Biochemist: The target is the flagellar brake protein YcgR from Methylocaldum, with this sequence: MPADSNETQGAYLLKGRGEILEKLKLMQAKKCLLSAQTDGAGSGFVTTVVQVMPEKGLVVLDPSENADTNRQMLAAPRVVFRGQVDGIQSSFVLTGLIEANLNEQTVLAAAIPDALYWRQRRKFYRATIPVAMPAKCVVSLDGQPAEFGIADISVSGLALIDKICRLGDAYPVGHILEECRLILPGHGETMLGLELRNKAAVTWGNSPIGQRVGCLFRGAGRNFEARLQKFIYDVELLKKRQDGVMR

The starting minibinder is: SRLERVKEAFDKYGEPNFDKLLAFFREEFKTRQDFLDFLWNFQDQFDGEQLRLMRKIFREIFNKR

In silico complex, binder last:
């Protein structure tokens, strides 16, 4: 297997039961098409998630209209399901598929998977940085260290909080800040460049007008993408726990 | 590209010309795996009705004898 494929797949693997359930429910709600495939030749068919039953620990899927295909799925030790939801590639493995009845219809059912691949590759996805996980970036401006908070972060870039417009006219859009130190709580530090892509005026409370500065990552090392994706995963997990408590 | 040809086929044929759409898919997708890989890569490029038609087409080409 290619090293890039293994690294990418490992970085996108969800193992939390709550998040797996959330993604399966999203597949159900969106009526996403899933391919179901075994190791056997000519095995695949197209299905959907019919229902997620958290209390029973089951996921329910449409059977094939082809009896031989269903027999193959029921006999297989492992069946791989692959699809897209909102442009995000996802896959998971079900074991021990059984035939069951749901509302007088024959369905396939299995235990909720132990892991779910969720490839968030869309560059526009931005995780808002929660107060509990304050990411920051230290930049050298005119030989002096300057620390910026981070409003949001994606796989391709971040937004700096520049409350007093230290990134003024001397740092136009297109400028590259070298040797920035990106600090991700619980996930270490990375040295990289930041290319300024946009500036938007913002005020915080009674403060003078500051700005939000959008940046692209430049020159990041090989480990950065994996570290960043793990950080984003933890941010999203924290947000979901906080949303559940507040609701 | 295959994506462009499939989009063009939906523009030309749609459900009123299902037989022509089906013939296009039979020629374009020689194997079950080709079709499934296409869905894996490009499902988000199609609306719900197009996806419904593609599921129906898959059944016609690959699930029946």
């Amino acid at each position: 297997m290619p090293a890039d494929s293994n690294e990418t797949q490992g970085a996108y693997l969800l193992k939390g039961r709550g998040e797996i359930l959330e993604k399966l429910k999203l597949m159900q709600a969106k009526k996403c098409l899933l391919s179901a495939q075994t190791d056997g030749a000519g095995s695949g068919f197209v299905t959907t998630v019919v229902q997620v039953m958290p209390e029973k620990g089951l996921v329910v899927l449409d059977p094939s209209e082809n009896a031989d295909t269903n027999r193959q799925m029921l006999a297989a030790p492992r069946v791989v399901f692959r699809g897209q939801v909102d442009g995000i590639q996802s896959s998971f493995v079900l074991t021990g598929l059984i035939e069951a009845n749901l509302n007088e219809q024959t369905v396939l059912a299995a235990a909720i998977p132990d892991a779910l691949y969720w490839r968030q590759r869309r560059k526009f996805y931005r995780a808002t940085i929660p107060v509990a996980m304050p990411a920051k970036c230290v930049v050298s401006l005119d030989g002096q260290p300057a620390e910026f908070g981070i409003a949001d972060i994606s796989v391709s870039g971040l937004a700096l909080i520049d409350k007093i417009c230290r990134l003024g006219d001397a740092y136009p859009v297109g400028h590259i800040l070298e040797e920035c130190r990106l600090i991700l709580p619980g996930h270490g530090e990375t040295m990289l460049g930041l290319e300024l892509r946009n500036k938007a005026a913002v005020t915080w409370g009674n403060s003078p007008i500051g700005q939000r500065v959008g940046c692209l990552f430049r020159g990041a090392g090989r480990n950065f993408e994996a570290r960043l994706q793990k950080f984003i995963y933890d941010v999203e997990l924290l947000k979901k726990r906080q949303d559940g408590v507040m609701r | 590209s295959r994506l462009e040809r499939v989009k063009e086929a939906f523009d030309k044929y749609g459900e009123p010309n299902f037989d022509k759409l089906l013939a296009f898919f039979r020629e374009e997708f020689k194997t079950r795996q080709d079709f499934l890989d296409f869905l894996w890569n490009f499902q988000d490029q199609f609306d719900g009705e197009q996806l419904r038609l593609m599921r129906k087409i898959f059944r016609e080409i690959f699930n029946k004898r």

Structural biologist: Every structure and binding outcome here comes from computation, not from experiment.

Biochemist: What does F42D do to the binder?

Structural biologist: It is predicted to strengthen binding, so this mutant becomes the template, the design we mutate and compare against. Position 42, in helix 3, only grazes the target's Gln84 with either side chain. Nearby, binder Asp44 gains contact and a backbone hydrogen bond with Gln84, while binder Asn63 loses its backbone hydrogen bond to target Asn66. The benefit may be indirect, through how the neighboring residues settle.

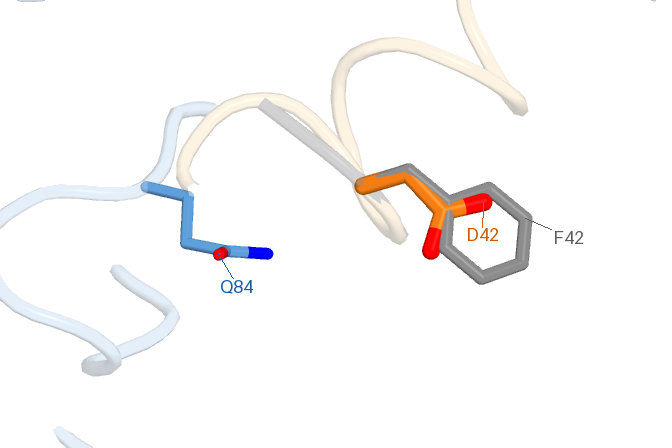
F42D beside target Gln84, with the old side chain in gray, the new one in orange and the target in blue. Only one of the repeated predictions is pictured each time, with dashes for its possible hydrogen bonds; a bond that most other predictions lack is treated as absent in the text.

Biochemist: What about F58W, in helix 4?

Structural biologist: The modelled interaction gets stronger, and the template takes Trp58. Phenylalanine lies against the target's strand residues Phe45 and Val46, and the larger indole also reaches Gly44, which may help. Binder Arg32 stops resting against that glycine, but binder Asn63 gains hydrogen bonds with target Ser64 and Asn66.

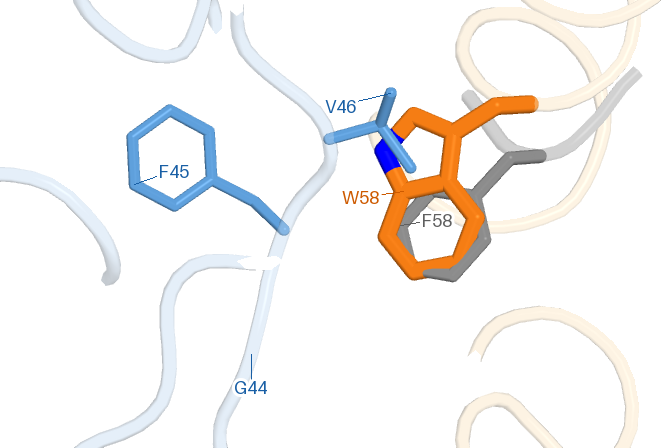
F58W with target Gly44, Phe45 and Val46.

Biochemist: How does N41Q fare?

Structural biologist: Predicted binding is about the same, so the template keeps Asn41. Either amide at this helix 3 position has backbone hydrogen bonds with target Gln84 and Arg121. The longer glutamine adds a further bond to Arg121, with no evident benefit.

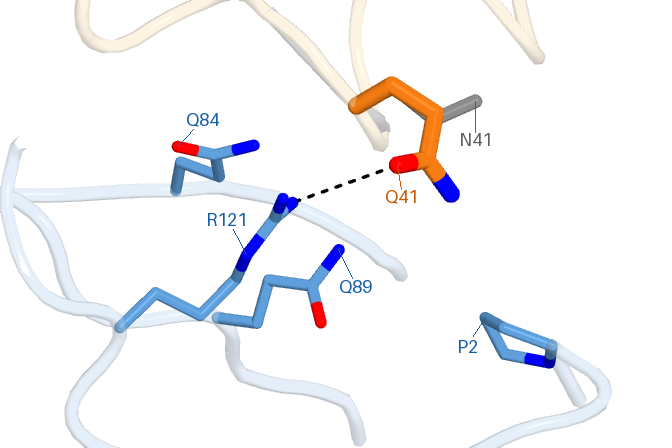
N41Q near target Gln84, Gln89 and Arg121, with the old binder overlaid on the new pose.

Biochemist: And Q33E?

Structural biologist: That mutant is a poorer predicted binder, and Gln33 stays. From helix 3, the glutamine hydrogen-bonds to Gln37 on a target strand. Glutamate loses that bond and merely brushes target Gly42, although binder Trp40 gains contact with target Ser91. An amide can donate a hydrogen bond where a carboxylate cannot, which may be what this spot needs.

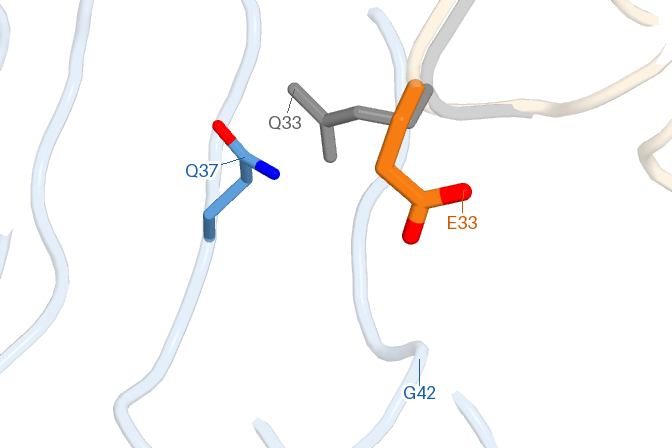
Q33E with target Gln37 and Gly42.

Biochemist: One helical turn along, what happens with L36Q?

Structural biologist: It is predicted to weaken binding, so it is left out. Leucine sits against target Ser35, Gln37 and Gly44. Glutamine keeps the Ser35 contact and hydrogen-bonds to Gln37, but loses the close fit against Gln37 and Gly44. Perhaps the new bond does not repay the cost of taking an amide out of water.

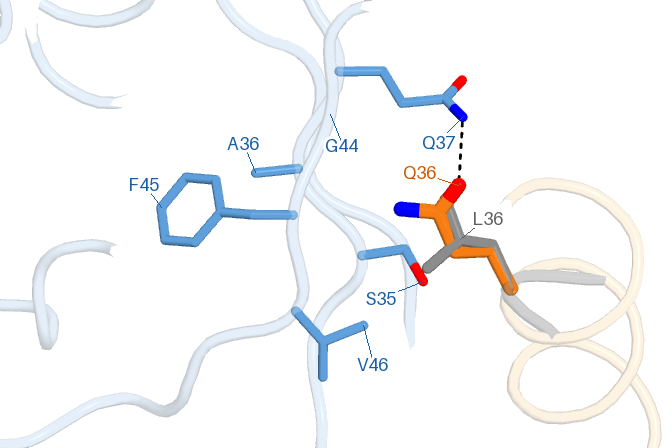
L36Q near target Ser35, Gln37 and Gly44, with the old binder superimposed on the new pose.

Biochemist: What comes of D44T?

Structural biologist: The modelled interaction gets much weaker, and the template is unchanged. Asp44, in helix 3, has a backbone hydrogen bond with target Gln84 and nestles against both that residue and Gly87 in the adjoining loop. The threonine mutant cannot be placed reliably on the target, so there are no new contacts to interpret. Losing the charge or adding a branch close to the backbone could each matter.

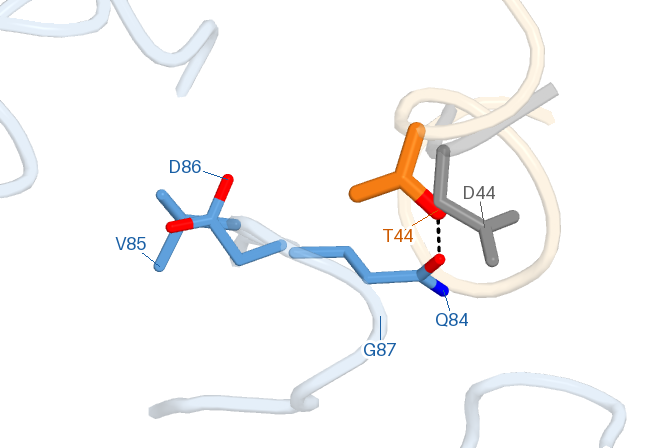
D44T with target Gln84, Val85, Asp86 and Gly87.

Biochemist: And D44L, at the same position?

Structural biologist: It is a far poorer predicted binder and is dropped. Again, how the mutant sits on the target is uncertain. Leucine branches at the same carbon as aspartate, so threonine's early branch cannot explain both results. I infer that the site beside target Gln84 and Gly87 favors a short carboxylate.

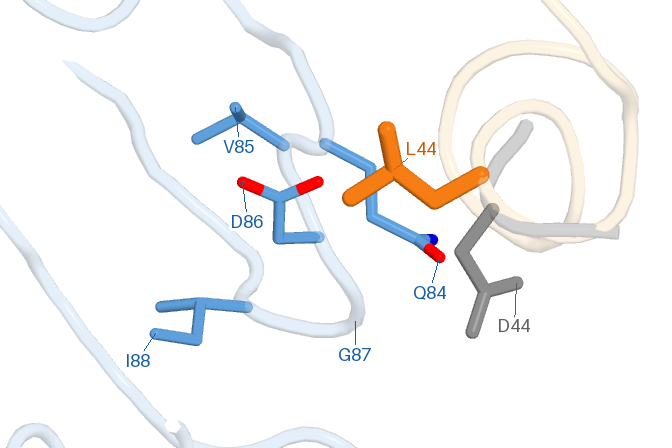
D44L overlaid on the template's pose, beside target residues Gln84 through Ile88.

Biochemist: What do N41I and L51F do together?

Structural biologist: They are predicted to weaken binding greatly, and neither is kept. In the template, Asn41 has its backbone hydrogen bonds with target Gln84 and Arg121, while Leu51 in helix 4 leans on target Leu33. The mutations remove a polar amide and enlarge a hydrophobic side chain. With no trustworthy model of the complex and neither mutation seen alone, I cannot assign the loss to either.

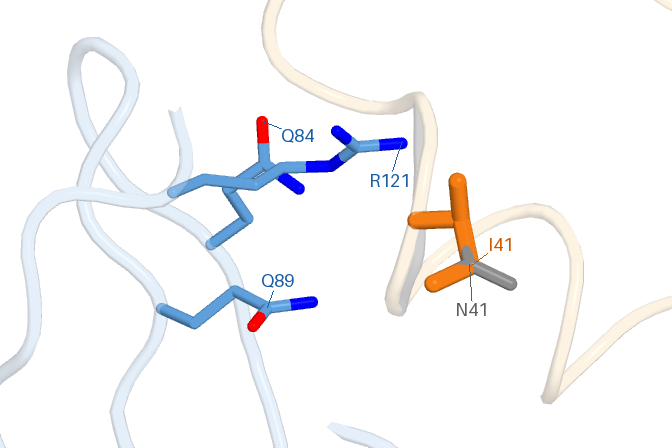
N41I near target Gln84, Gln89 and Arg121, with the mutant placed on the template's pose.

Biochemist: How does D44H compare with the template?

Structural biologist: The modelled interaction gets weaker, though the drop is smaller than with threonine or leucine. Histidine preserves the backbone hydrogen bond with target Gln84 and the contacts with Gln84 and Gly87, and even adds a hydrogen bond to Gln84. The contacts therefore do not explain the loss. Aspartate stays, and a preference for its small size and negative charge would fit all these replacements.

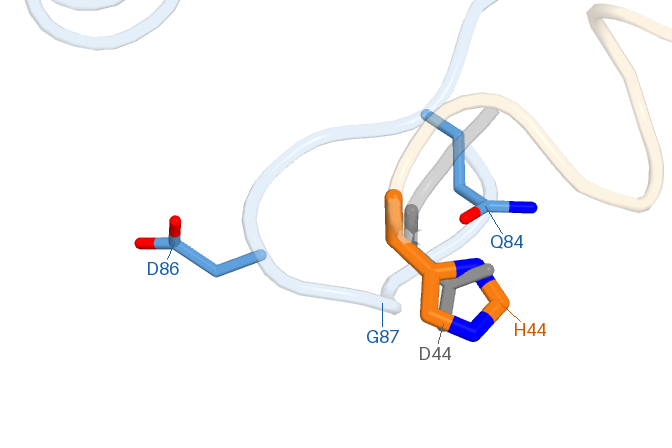
D44H with target Gln84, Asp86 and Gly87.

Biochemist: What is the result of L51K?

Structural biologist: This mutant is a better predicted binder and becomes the template. Lysine retains leucine's contact with target Leu33 and adds a hydrogen bond to the backbone of target Lys30. Its hydrocarbon stem plausibly stands in for leucine while its amine reaches a carbonyl.

Helix 3 contacts shift too. Binder Asn41 gains a hydrogen bond to target Gln89, and a backbone hydrogen bond with target Gln84 passes from binder Trp40 to Gln43. Binder Asp44 now rests against target Val85 in place of Gly87.

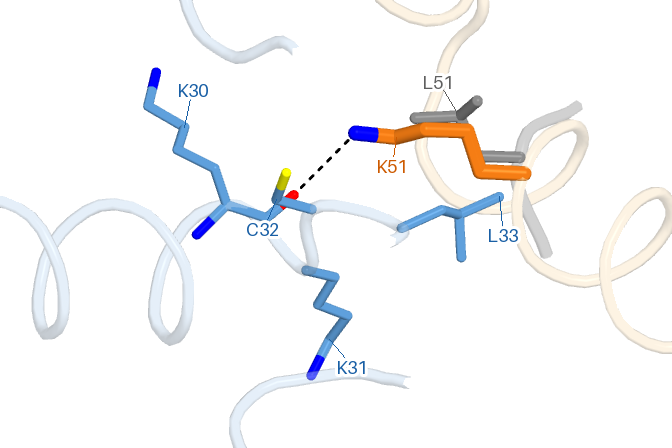
L51K with target Lys30, Lys31, Cys32 and Leu33.

Biochemist: What about W58F, which restores the starting residue?

Structural biologist: It is predicted to strengthen binding, so Phe58 returns to the template. With Lys51 present, both rings touch target Phe45 and Val46, and tryptophan's extra reach to Gly44 is absent. With phenylalanine, binder Arg32 settles against target Gly44 and bonds to its backbone, while binder Arg55 gains a hydrogen bond to the backbone of target Val46. Since the opposite swap helps in the earlier template, the preferred ring size seems to depend on the rest of the binder.

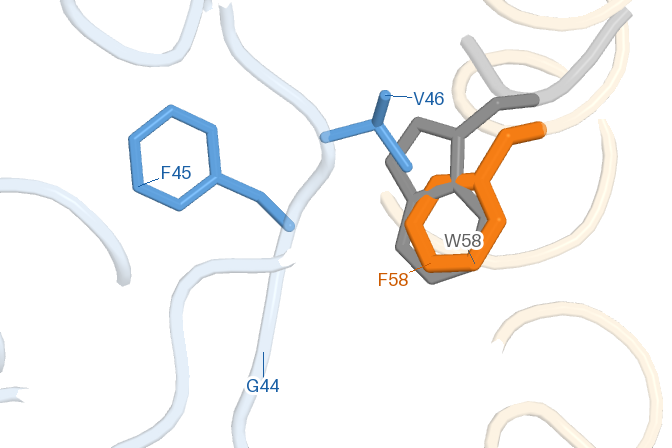
W58F with target Gly44, Phe45 and Val46.

Biochemist: And K51A combined with R59I?

Structural biologist: The modelled interaction gets much weaker, so both are discarded. Ala51 still touches target Leu33 but cannot make lysine's bond to the Lys30 backbone. Farther along helix 4, Ile59 contacts target Glu65 as arginine does, but without the complementary charge.

Binder Asn41 and Gln43 also lose their hydrogen bonds with target Gln89 and Gln84, respectively. Binder Trp40 leaves target Ser91 but regains its backbone bond with Gln84, and binder Leu36 meets target Gly44. Either mutation, or both, could be responsible.

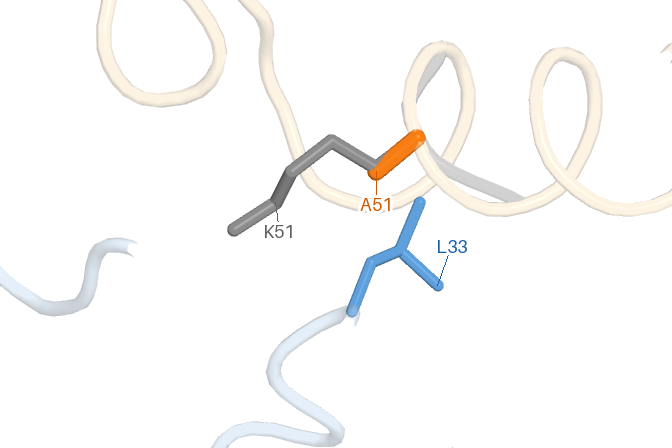
K51A beside target Leu33, with the old binder overlaid on the new pose.

Biochemist: How does Q43T turn out?

Structural biologist: It is a far poorer predicted binder, and Gln43 stays. This helix 3 glutamine bridges target Leu33 and Gln84, touching both and making hydrogen bonds that involve backbone atoms. Threonine keeps only a contact with Gln84, probably because it is too short to span the gap.

Binder Leu39 also loses target Leu33, and binder Lys51 and Arg55 lose their bonds to the target backbone. Binder Asp44 ends up near the like charge of target Asp86. New contacts from binder Leu36 and Trp40 apparently do not compensate.

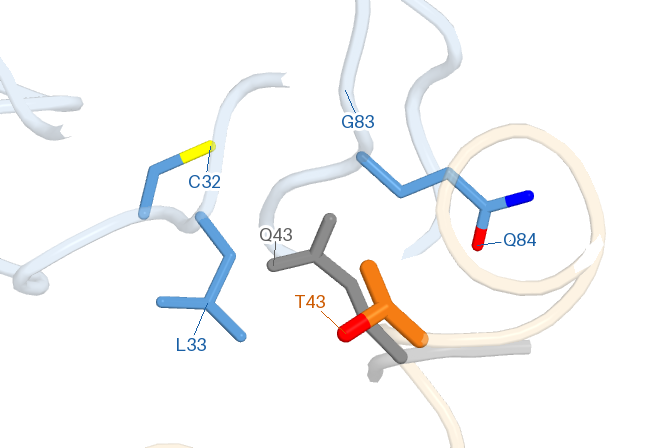
Q43T with target Cys32, Leu33, Gly83 and Gln84.

Biochemist: What does L36A do?

Structural biologist: Predicted binding is essentially unchanged, so the template keeps Leu36. Leucine fits against target Ser35 and Gln37, whereas alanine only skims Ser35 and Arg82. Gains elsewhere may offset that: binder Asp37 forms a salt bridge with target Arg82, and binder Arg32 and Asn63 add interactions with target Gly42 and Gly44, though binder Asp44 loses target Val85. Taken with L36Q, this suggests that the site tolerates lost bulk more readily than a polar amide.

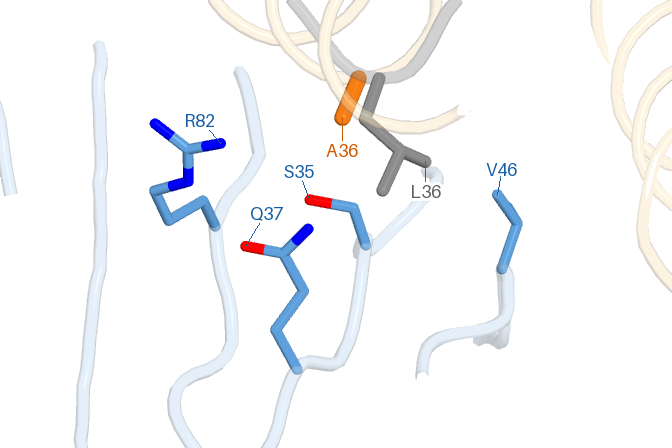
L36A with target Ser35, Gln37, Val46 and Arg82.

Biochemist: What happens with R32Q and R59Y together?

Structural biologist: The pair is predicted to strengthen binding, and both enter the template. In helix 3, Arg32 hydrogen-bonds to the backbone of target Gly42 and Gly44 and lies against Gly44, while glutamine keeps only the Gly42 bond. Tyr59 maintains arginine's contact with target Glu65 and extends to Asn66. Binder Asn63 gains a hydrogen bond to the target's Gly44 backbone, and binder Asp44 loses some contact with target Asp86. The tyrosine ring may cover its loop better, but the effects of the mutations cannot be separated.

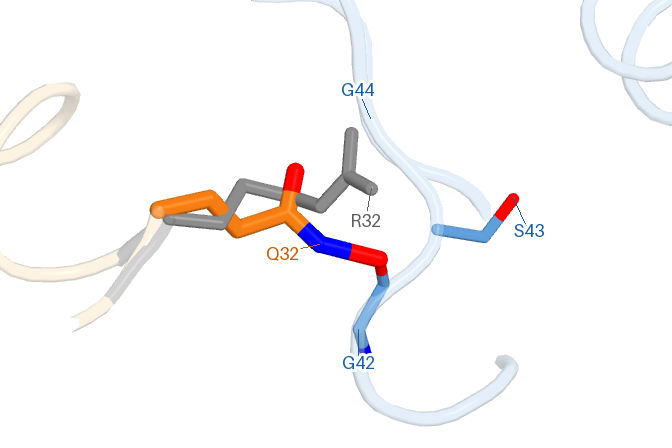
R32Q near target Gly42, Ser43 and Gly44, with the old binder superimposed on the new pose.

Biochemist: Which design comes out best overall?

Structural biologist: That last mutant, a far better predicted binder than the start, with a confidently modelled interface. It carries R32Q, F42D, L51K and R59Y: SRLERVKEAFDKYGEPNFDKLLAFFREEFKTQQDFLDFLWNDQDQFDGEQKRLMRKIFYEIFNKR

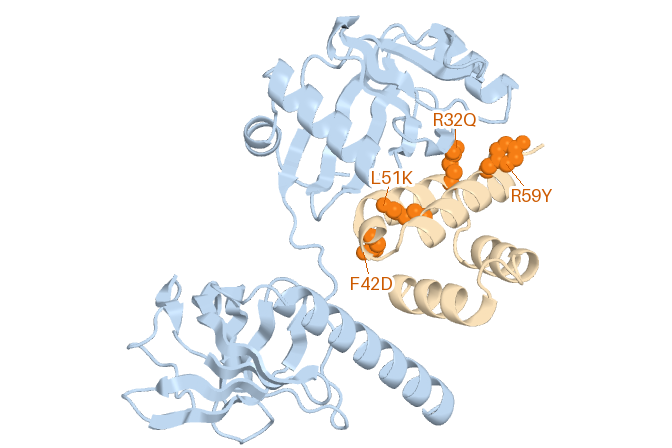
The final complex, with the target in pale blue, the binder in pale orange and the side chains that differ from the start as orange spheres.

Biochemist: So what does this target want from a binder?

Structural biologist: The predictions favor hydrophobic contact combined with hydrogen bonds to the target's backbone, delivered from helices 3 and 4. In helix 3, they favor Gln43 to bridge target Leu33 and Gln84, and Gln33 to pair with target Gln37. They also favor Asp44, which in the final model bonds to the backbone of target Asp86 and Gly87. Position 36 accepts leucine or alanine, and aspartate is preferred to phenylalanine at the peripheral position 42.

In helix 4, they favor Lys51, which touches target Leu33 and reaches the Lys30 backbone. An aromatic ring at 58 covers target Phe45 and Val46, with its best size depending on context. Tyr59 is supported only together with Gln32. Binder Trp40 lies across target Arg82, Gln89 to Ser91 and Tyr117, and binder Arg55 forms a salt bridge with target Asp62. Both look central, though no mutant tests them.

The predictions argue against threonine at 43, threonine, leucine or histidine at 44, glutamate at 33 and glutamine at 36. They also disfavor N41I with L51F and K51A with R59I, both of which give up polar groups at the interface.